Antibody side chains at a mixed polar and nonpolar site on MoeB

This site asks a binder to cover greasy surface without stranding the charges beside it. Its helices expose leucine, methionine and proline among glutamates and an arginine, while the adjoining loops offer basic side chains and backbone polar groups. The target is the molybdopterin biosynthesis protein MoeB from Alienimonas, possibly just one domain of it, and the binder is an antibody Fv. Structures and effects on binding are all computational judgments from a model of the interface, not measurements.

Target: MTPALVLLALVPMPAPPAADTPTPRGHTTAEPAQIAVWVNAGTATLVDVRETDEWEDGHLRAATLVPLSELGAKTNDPAWVADLKRRVPTDRPVYTHCKSGGRCVMAAEPLRELGYDVRPMKEGYVDLLAAGYERDEN

Starting antibody: VH: QVQLVQSGAEVKKPGSSVKVSCKTSGGTFDDYTINWVRQAPGQGPEWMGRVLTDDSYTNYAQKFQGRITITADKSTSTAYMELSSLTSEDTAIYYCARSYMRTPESSLDYWGQGTLVTVSS VL: QSVLTQPPSASGTPGQRVTISCSGSSSNIRLKYVNWYQHLPGTAPKLLMSSDFSRASGVPARFSGSKSGTSASLAISGLRSEDEADYYCASAEFFGFIVVFGGGTKLTVL

Co-folded model of the target and the binder:
């Protein structure tokens, strides 16, 4: 009997599928609980595309604010783009959320033009709180 | 059988405001944006702005920023456009038109019949 | 002064092929969809072509769209008297946040 070779098993980080399977309206079919796992593992980024006043009224702890109005206005500003890419890495999927699912789809085109893999969520801020996402206490 | 029906023609004095309604029927109101386009005599169409009907988010053409307010009422499937501080340059036919919210492709697939707004003293 | 440039008029005789040009920029036509509208005065405008090349529902196959670089064209083959109308191209800027129009082309069928 030859001695068994002991192989170190690499446990893969939980990660989003390489390709999204969106609904006809352009929303991801991934479940909010699964997206939370990927965001916590650092294999996806959660982006809130609501405006600053909505964010200040309450936002998800795991989210990064990228207001839709700035996506409409500032993508030709190299300093703004460089700052965005520091806060939102380009090497993993970006899940966008808003109030009710419309704006996060609208945000997809400017973000995709900047090189992001954008996966809009149909769930809004209140829905994500109800699904167990934590509000930022600040 | 999609239909957009606008309120009737208006005659306004300079400095006043106008509010035009656009009632939609056929199809799902929440799937579409409602856009406002005007055409003055002898000129091409001019996009004024739109409202996303799911959360009332708006964006306006720069020319009208500060004078225009576009709203949507889901309970009546009706959008409104209000233009303030009217001058004779605002005399035009005002149209509402819808586009599918899924992408920013902006094709206006159905239009209202138009509302003539005349601004004169 | 419209963002997109169209010739102010075009003409043809029944059965001919007519093209209507639309000139834009890399901010719109080159990177964004082009739509075409037909407008008979006294009526609502009608979507004719969408997404550069797609005919809207009920539009005859003799209407076609094309696009090259910063320019687009609408072609009408087999011209008919009912094609006499105003034709407008449209596109988008700022990732679809802003809709832009051409000044229009009055098509006369002789």
């Amino acid at each position: 009997m030859t001695p068994a070779l002991v192989l170190l098993a690499l446990v893969p980080m939980p990660a989003p599928p390489a390709a999204d399977t969106p609904t006809p309206r352009g929303h991801t079919t991934a479940e909010p609980a699964q997206i939370a796992v990927w965001v916590n593992a650092g294999t996806a980024t959660l982006v809130d595309v609501r405006e600053t006043d909505e964010w200040e009224d309450g936002h998800l702890r795991a989210a990064t604010l990228v207001p839709l109005s700035e996506l409409g206005a500032k993508t030709n500003d190299p300093a703004w783009v460089a700052d965005l890419k520091r806060r939102v890495p380009t090497d993993r999927p970006v899940y966008t959320h808003c109030k009710s699912g419309g704006r996060c789809v609208m945000a997809a085109e400017p973000l995709r033009e900047l090189g992001y893999d954008v996966r809009p969520m149909k769930e809004g801020y209140v829905d994500l709180l109800a699904a167990g996402y934590e509000r930022d206490e600040n | 059988q999609v239909q957009l029906v606008q309120s009737g023609a208006e005659v306004k004095k300079p400095g006043s405001s106008v509010k035009v309604s656009c009632k939609t029927s056929g199809g799902t109101f929440d799937d579409y944006t409602i856009n406002w386009v005007r055409q003055a005599p002898g000129q091409g169409p001019e996009w004024m702005g739109r409202v996303l009907t799911d959360d009332s988010y708006t964006n306006y053409a720069q020319k009208f920023q500060g004078r225009i307010t576009i709203t949507a009422d889901k309970s009546t499937s009706t959008a409104y456009m209000e233009l303030s501080s009217l001058t004779s340059e605002d005399t035009a036919i005002y149209y509402c038109a819808r586009s599918y919210m899924r992408t920013p492709e902006s094709s206006l697939d159905y239009w209202g019949q138009g509302t003539l707004v005349t601004v004169s003293s | 002064q419209s963002v997109l440039t169209q010739p102010p008029s075009a003409s043809g005789t029944p059965g001919q092929r007519v093209t209507i040009s639309c000139s834009g920029s890399s901010s719109n036509i080159r990177l964004k969809y082009v739509n075409w509208y037909q407008h008979l005065p006294g009526t609502a405008p009608k979507l004719l072509m969408s997404s550069d090349f797609s005919r809207a529902s009920g539009v005859p196959a003799r209407f076609s769209g094309s696009k090259s670089g910063t320019s687009a064209s609408l072609a009408i083959s087999g011209l008919r008297s009912e094609d006499e109308a105003d034709y407008y191209c449209a596109s988008a800027e700022f990732f679809g946040f802003i809709v832009v129009f051409g000044g229009g082309t009055k098509l006369t069928v002789l």

Numbering is sequential along each chain. HC and LC mark the antibody's heavy and light chains, and unmarked residues belong to the target. Each variant is built on, and compared with, the best design so far, the baseline.

At the start, HC Asp31, HC Asp55 and LC Lys32 form salt bridges with Arg25, Arg103 and Glu109, respectively. HC Asp54 hydrogen-bonds to Ser100 and the Gly102 backbone, while HC Leu52, HC Tyr57 and LC Phe97 lie against the helices.

HC Met101→Glu/LC Phe97→Val comes out far behind in the prediction. The methionine in CDR-H3 only grazes the target, but the CDR-L3 phenylalanine covers Leu68, Gly72, Met106 and Pro110. Valine is probably too short to span that patch, though the variant has no reliable pose and the added charge could also matter.

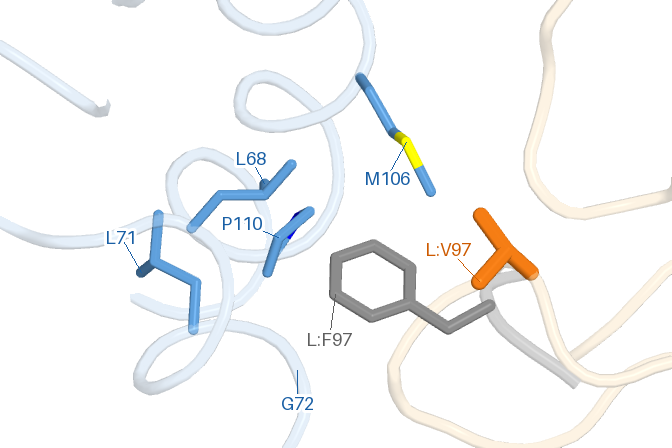
LC Phe97→Val, overlaid on the earlier pose near Leu68, Met106 and Pro110, with the old side chain gray, the new one orange and target residues blue. Only one of the repeated predictions is pictured each time, with dashes for its possible hydrogen bonds; the text counts only contacts that most of the models share.

HC Asp55→Asn/LC Lys32→His is predicted to weaken binding greatly. Both replacements give up a salt-bridging charge, to Arg103 from CDR-H2 and to Glu109 from CDR-L1. The model finds no convincing complex, and the two losses cannot be separated.

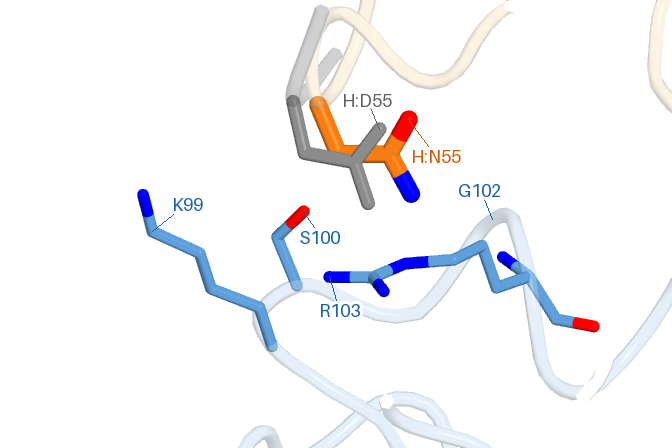
HC Asp55→Asn, overlaid on the earlier pose near Lys99 and Arg103.

For HC Asp31→Glu/HC Leu52→Arg, the predicted effect is strongly negative. Glutamate retains the charge that pairs with Arg25, whereas arginine puts a cation where leucine rests on Gly102, Arg103 and Met106. Repulsion from Arg103 is plausible, but there is no dependable pose to confirm it.

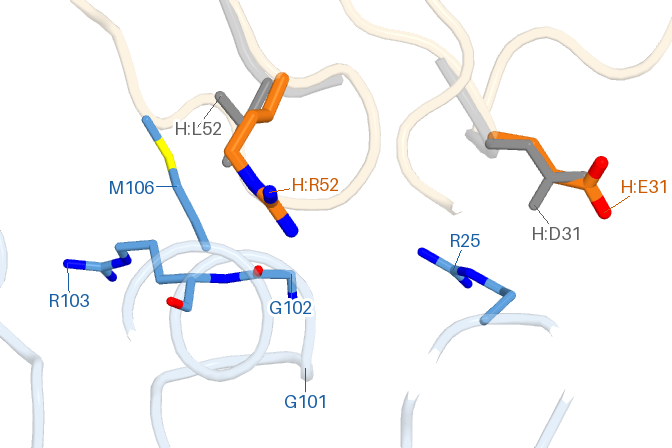
HC Asp31→Glu/HC Leu52→Arg, overlaid on the earlier pose near Arg25, Arg103 and Met106.

With HC Asp55→Ser/LC Arg30→Gly, predicted binding is much weaker. Serine cannot keep the Arg103 salt bridge. LC Arg30 has no lasting target contact, although glycine could loosen its loop. Placement is again uncertain, so either replacement may be responsible.

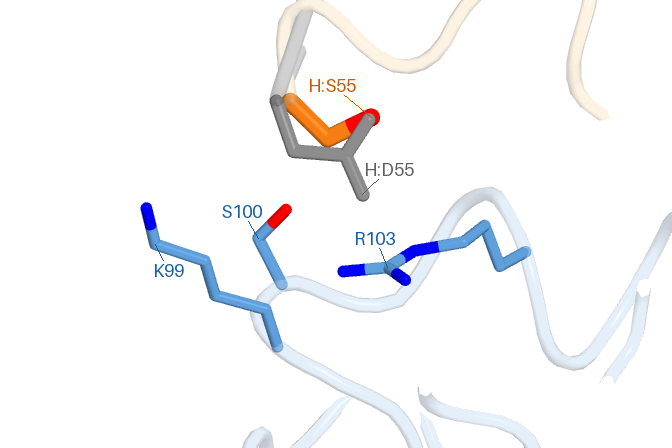
HC Asp55→Ser, overlaid on the earlier pose near Lys99, Ser100 and Arg103.

HC Tyr100→Ala/LC Phe95→Arg comes out ahead in the prediction, and both replacements enter the baseline. Neither ring does much: the tyrosine brushes Pro24 and Arg25, the phenylalanine Thr75. Alanine makes no consistent contact, and arginine lightly meets Gly72, Ala73 and Asn76. The gain may be indirect, since HC Tyr57 now hydrogen-bonds to Glu51 and LC Phe94 settles on Thr75.

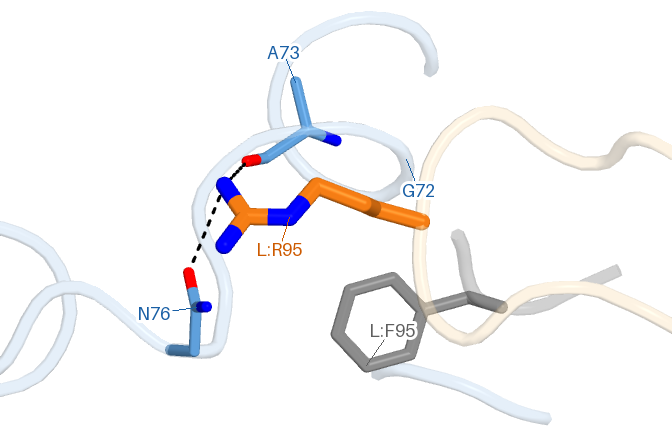
LC Phe95→Arg near Gly72, Ala73 and Asn76, with the old binder overlaid on the new pose.

HC Leu52→His/HC Arg102→Met is predicted to weaken binding. Histidine keeps the leucine's contact with Met106 but not Arg103. In CDR-H3, methionine reaches beyond the arginine's partner, Val105, to Arg25, His27 and Gly102. HC Asp54 loses its hydrogen bond to the Gly102 backbone, while HC Asp55 gains one to Ser100. The broader packing apparently does not make up for what is lost.

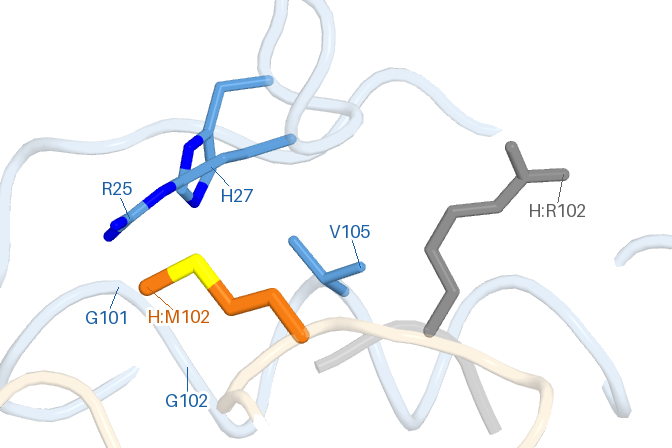
HC Arg102→Met near Arg25, His27, Gly102 and Val105.

HC Asn59→Ser/LC Phe94→Leu leaves predicted binding about the same and is not kept. HC position 59 only skims Met106 with either side chain. Leucine gives up the ring's packing on Thr75 and Asn76 for a glancing contact with Glu113, which suggests that this packing contributes little.

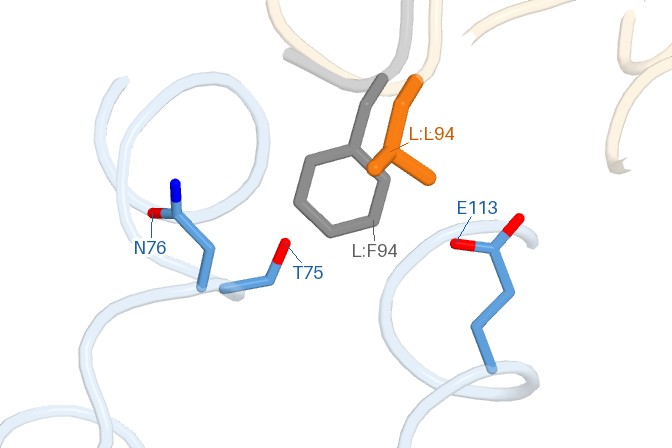
LC Phe94→Leu near Thr75, Asn76 and Glu113.

The predicted effect of HC Asp55→Lys/LC Arg95→Lys is strongly negative. The LC replacement conserves charge at a lightly engaged position, but the HC one reverses it beside Lys99 and Arg103. Repulsion there is the likelier cause, although no credible pose emerges.

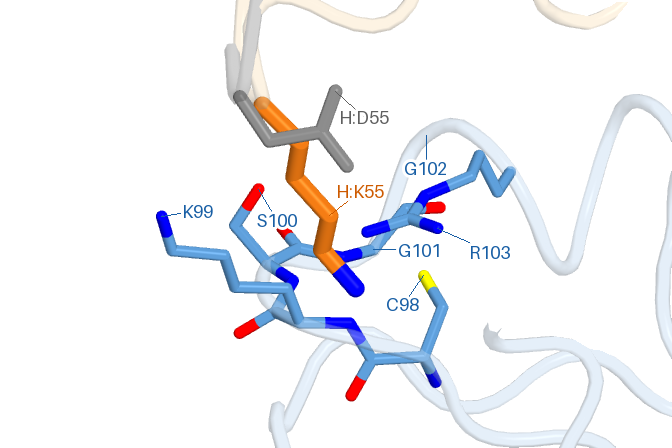
HC Asp55→Lys, overlaid on the earlier pose near Lys99 and Arg103.

HC Asp55→Ser/HC Tyr57→Trp is predicted to strengthen binding, and the pair is carried forward. Tryptophan keeps the Glu51 hydrogen bond and the packing on Glu51, Leu68 and Arg103, and its larger ring also reaches Met106. Serine surrenders the salt bridge and only brushes Glu54, Lys99 and Arg103. The pose shifts, bringing HC Thr103 onto Arg25 and HC Pro104 onto Gly102. HC Asp54 trades its Gly102 hydrogen bond for a backbone one with Lys99, HC Asp31 loses its salt bridge, and HC Leu52 leaves Met106. The same serine appeared in an earlier variant that fell far behind, so its acceptability seems to depend on context, perhaps on the tryptophan.

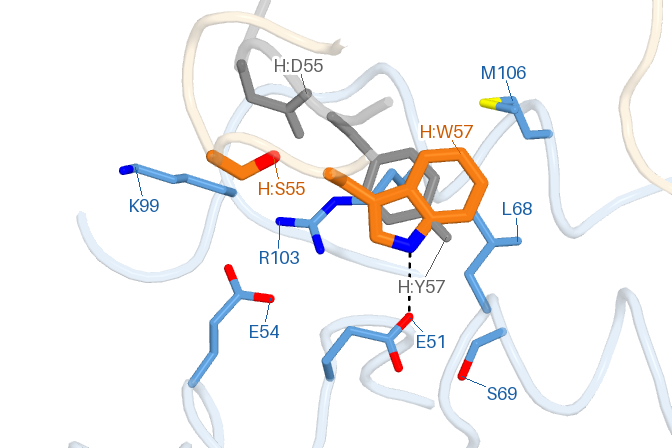
HC Asp55→Ser/HC Tyr57→Trp near Glu51, Leu68, Lys99, Arg103 and Met106.

HC Ser55→Tyr/HC Pro104→Leu falls far behind in the prediction. Tyrosine finds no stable partner, and leucine retains the proline's contact with Met106 but not Gly102. The pose moves, costing the HC Asp54 backbone bond to Lys99 and the packing of HC Thr103 and HC Glu105. New salt bridges from LC Lys32 to Glu109 and Glu113 do not rescue it. Proline may help hold CDR-H3 in shape.

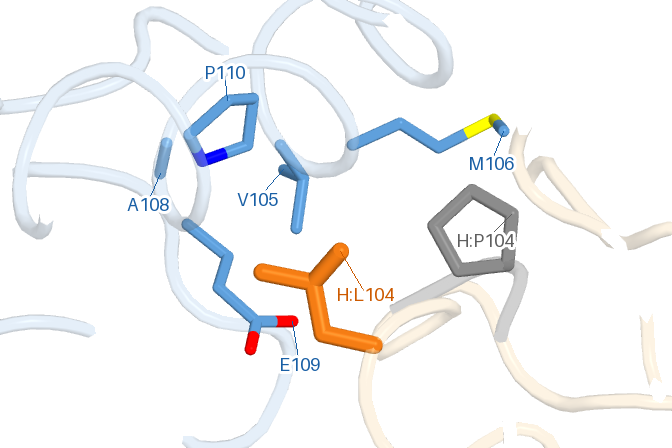
HC Pro104→Leu near Val105, Met106 and Glu109, with the old binder overlaid on the new pose.

Predicted binding is far weaker with HC Trp57→Tyr/LC Phe94→Arg. Tyrosine loses both the Glu51 hydrogen bond and Met106. LC Phe94, which now lies across Glu109, Pro110 and Glu113, gives way to an arginine that engages only Glu113, through packing and a salt bridge. LC Lys32 also pairs with Glu109, but CDR-H3 loses packing on Arg25, Gly102 and Met106. Added ion pairs seem a poor substitute for close fit here.

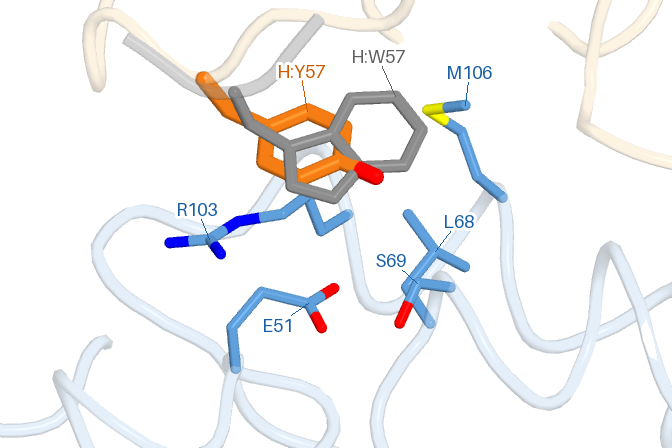
HC Trp57→Tyr near Glu51, Leu68, Arg103 and Met106.

HC Ser55→Pro/LC Phe97→Lys has a large negative predicted effect. Proline restricts the CDR-H2 backbone at a position with only light contacts, and lysine offers a charge to the nonpolar patch of Leu68, Leu71, Gly72, Met106 and Pro110. Either could be disruptive, and the model cannot place the antibody reliably.

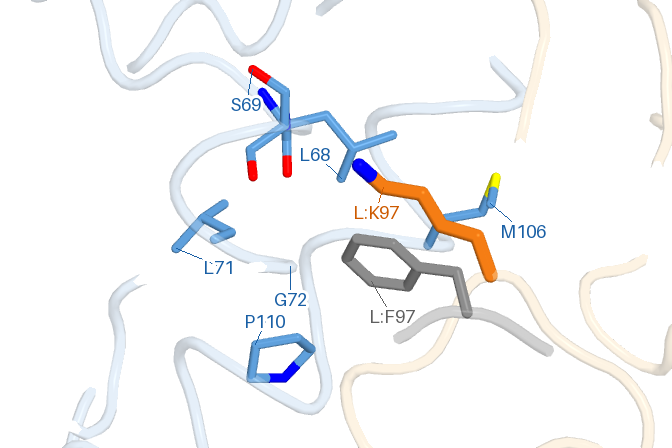
LC Phe97→Lys, overlaid on the earlier pose near Leu68, Leu71, Met106 and Pro110.

HC Arg50→Lys/HC Glu105→Tyr is predicted to weaken binding sharply. The arginine just reaches Met106, and the glutamate lies against it. Tyrosine might crowd that spot, but no trustworthy pose results and the old contacts do not explain so large a drop.

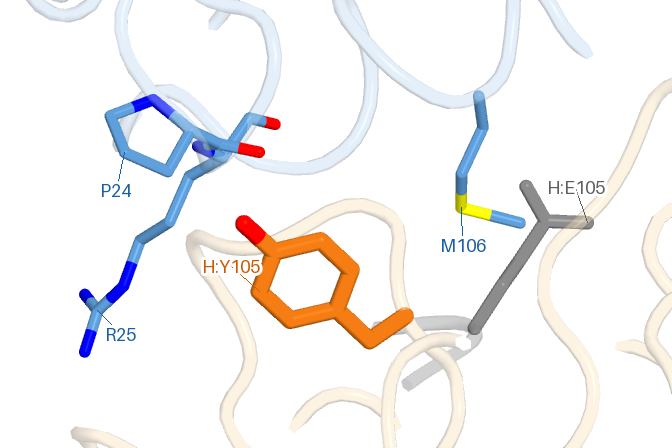
HC Glu105→Tyr, overlaid on the earlier pose near Pro24, Arg25 and Met106.

With HC Arg102→Lys/LC Phe97→Trp, predicted binding is stronger, and this becomes the baseline. Where arginine makes only passing contacts, lysine rests on His27 and hydrogen-bonds to the backbones of Ser100 and Lys122, its compact amino group presumably fitting better among the carbonyls. Tryptophan gives up Leu71 but still covers Leu68, Gly72, Met106 and Pro110, and adds a hydrogen bond to the Met106 backbone. LC Lys32 pairs with Glu109, while HC Glu105 leaves Met106 and LC Phe94 leaves Pro110. Either replacement, or both, could supply the gain.

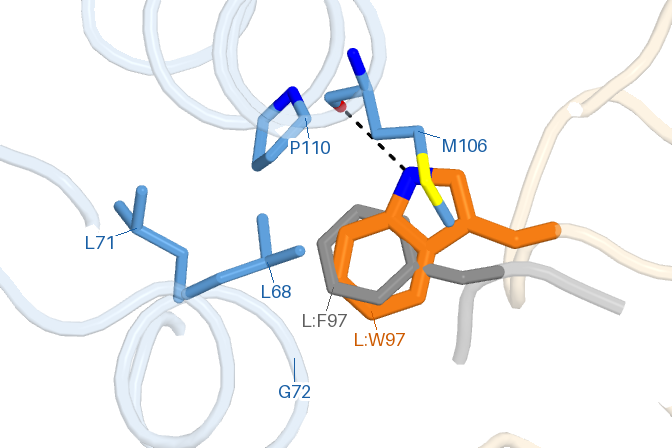
LC Phe97→Trp near Leu68, Gly72, Met106 and Pro110.

HC Thr103→Ser, on its own, has a positive predicted effect and is retained. Both side chains lie against Arg25, so the contacts do not explain the difference. Removing the methyl branch may ease the loop's fit.

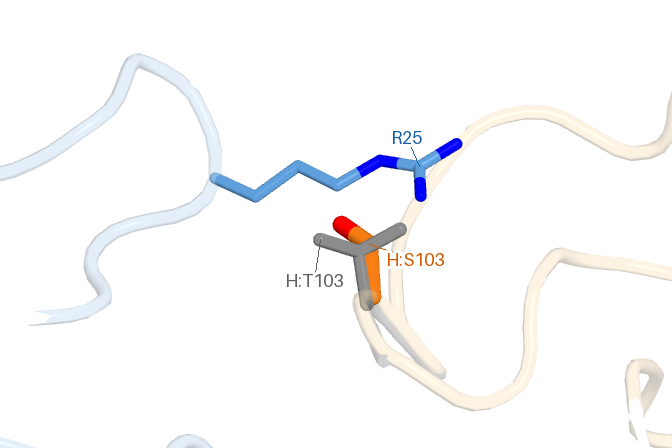
HC Thr103→Ser beside Arg25.

HC Leu52→Trp/HC Ser103→Ala comes out far behind in the prediction. Tryptophan adds Met106 to the leucine's contact with Arg103, and alanine still meets Arg25, but HC Asp54 loses its packing on Ser100. The bulky ring may displace that neighbor, or the missing hydroxyl may matter.

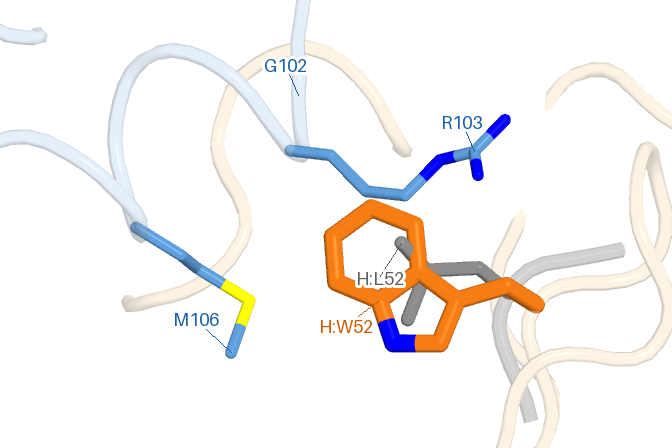
HC Leu52→Trp near Gly102, Arg103 and Met106.

The best design overall is the baseline established by HC Thr103→Ser. It carries HC Asp55→Ser/HC Tyr57→Trp/HC Tyr100→Ala/HC Arg102→Lys/HC Thr103→Ser and LC Phe95→Arg/LC Phe97→Trp. Its predicted binding is far stronger than the starting antibody's, and its interface is modelled with confidence.

Final antibody: VH: QVQLVQSGAEVKKPGSSVKVSCKTSGGTFDDYTINWVRQAPGQGPEWMGRVLTDSSWTNYAQKFQGRITITADKSTSTAYMELSSLTSEDTAIYYCARSAMKSPESSLDYWGQGTLVTVSS VL: QSVLTQPPSASGTPGQRVTISCSGSSSNIRLKYVNWYQHLPGTAPKLLMSSDFSRASGVPARFSGSKSGTSASLAISGLRSEDEADYYCASAEFRGWIVVFGGGTKLTVL

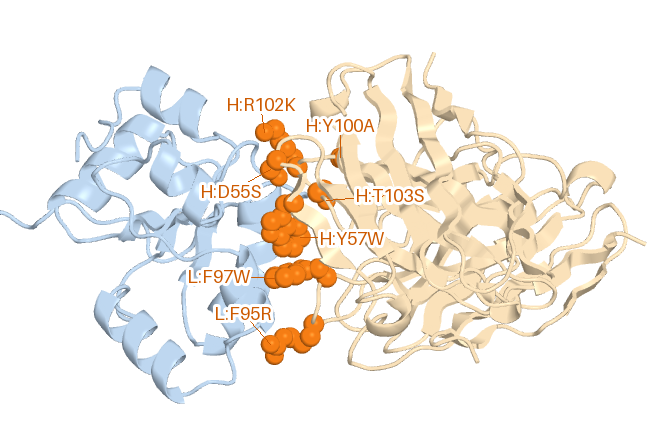
The whole final complex, with the target pale blue, the antibody pale orange and side chains that differ from the start as orange spheres.

For this target, the predictions favor large aromatics that can also donate a hydrogen bond. HC Trp57 and LC Trp97 both cover Leu68 and Met106, the former bonding to Glu51 and the latter to the Met106 backbone. The target's loops are served by HC Asp54 at Lys99 and Ser100, HC Lys102 at the Ser100 and Lys122 backbones, and a small HC Ser103 against Arg25. HC Leu52 and HC Pro104 supply compact packing on Arg103, Gly102 and Met106. Along the acidic edge, LC Lys32 pairs with Glu109 and LC Arg95 with Glu113, with LC Phe94 lying across both glutamates.

The predictions disfavor cations at HC positions 52 and 55 near Arg103, bulky rings at either position, proline at HC position 55, and small or charged side chains at LC position 97. They also argue against trading aromatic packing for extra salt bridges. Apart from HC Ser103, these preferences rest on paired replacements and modelled contacts, so each residue's share remains an inference.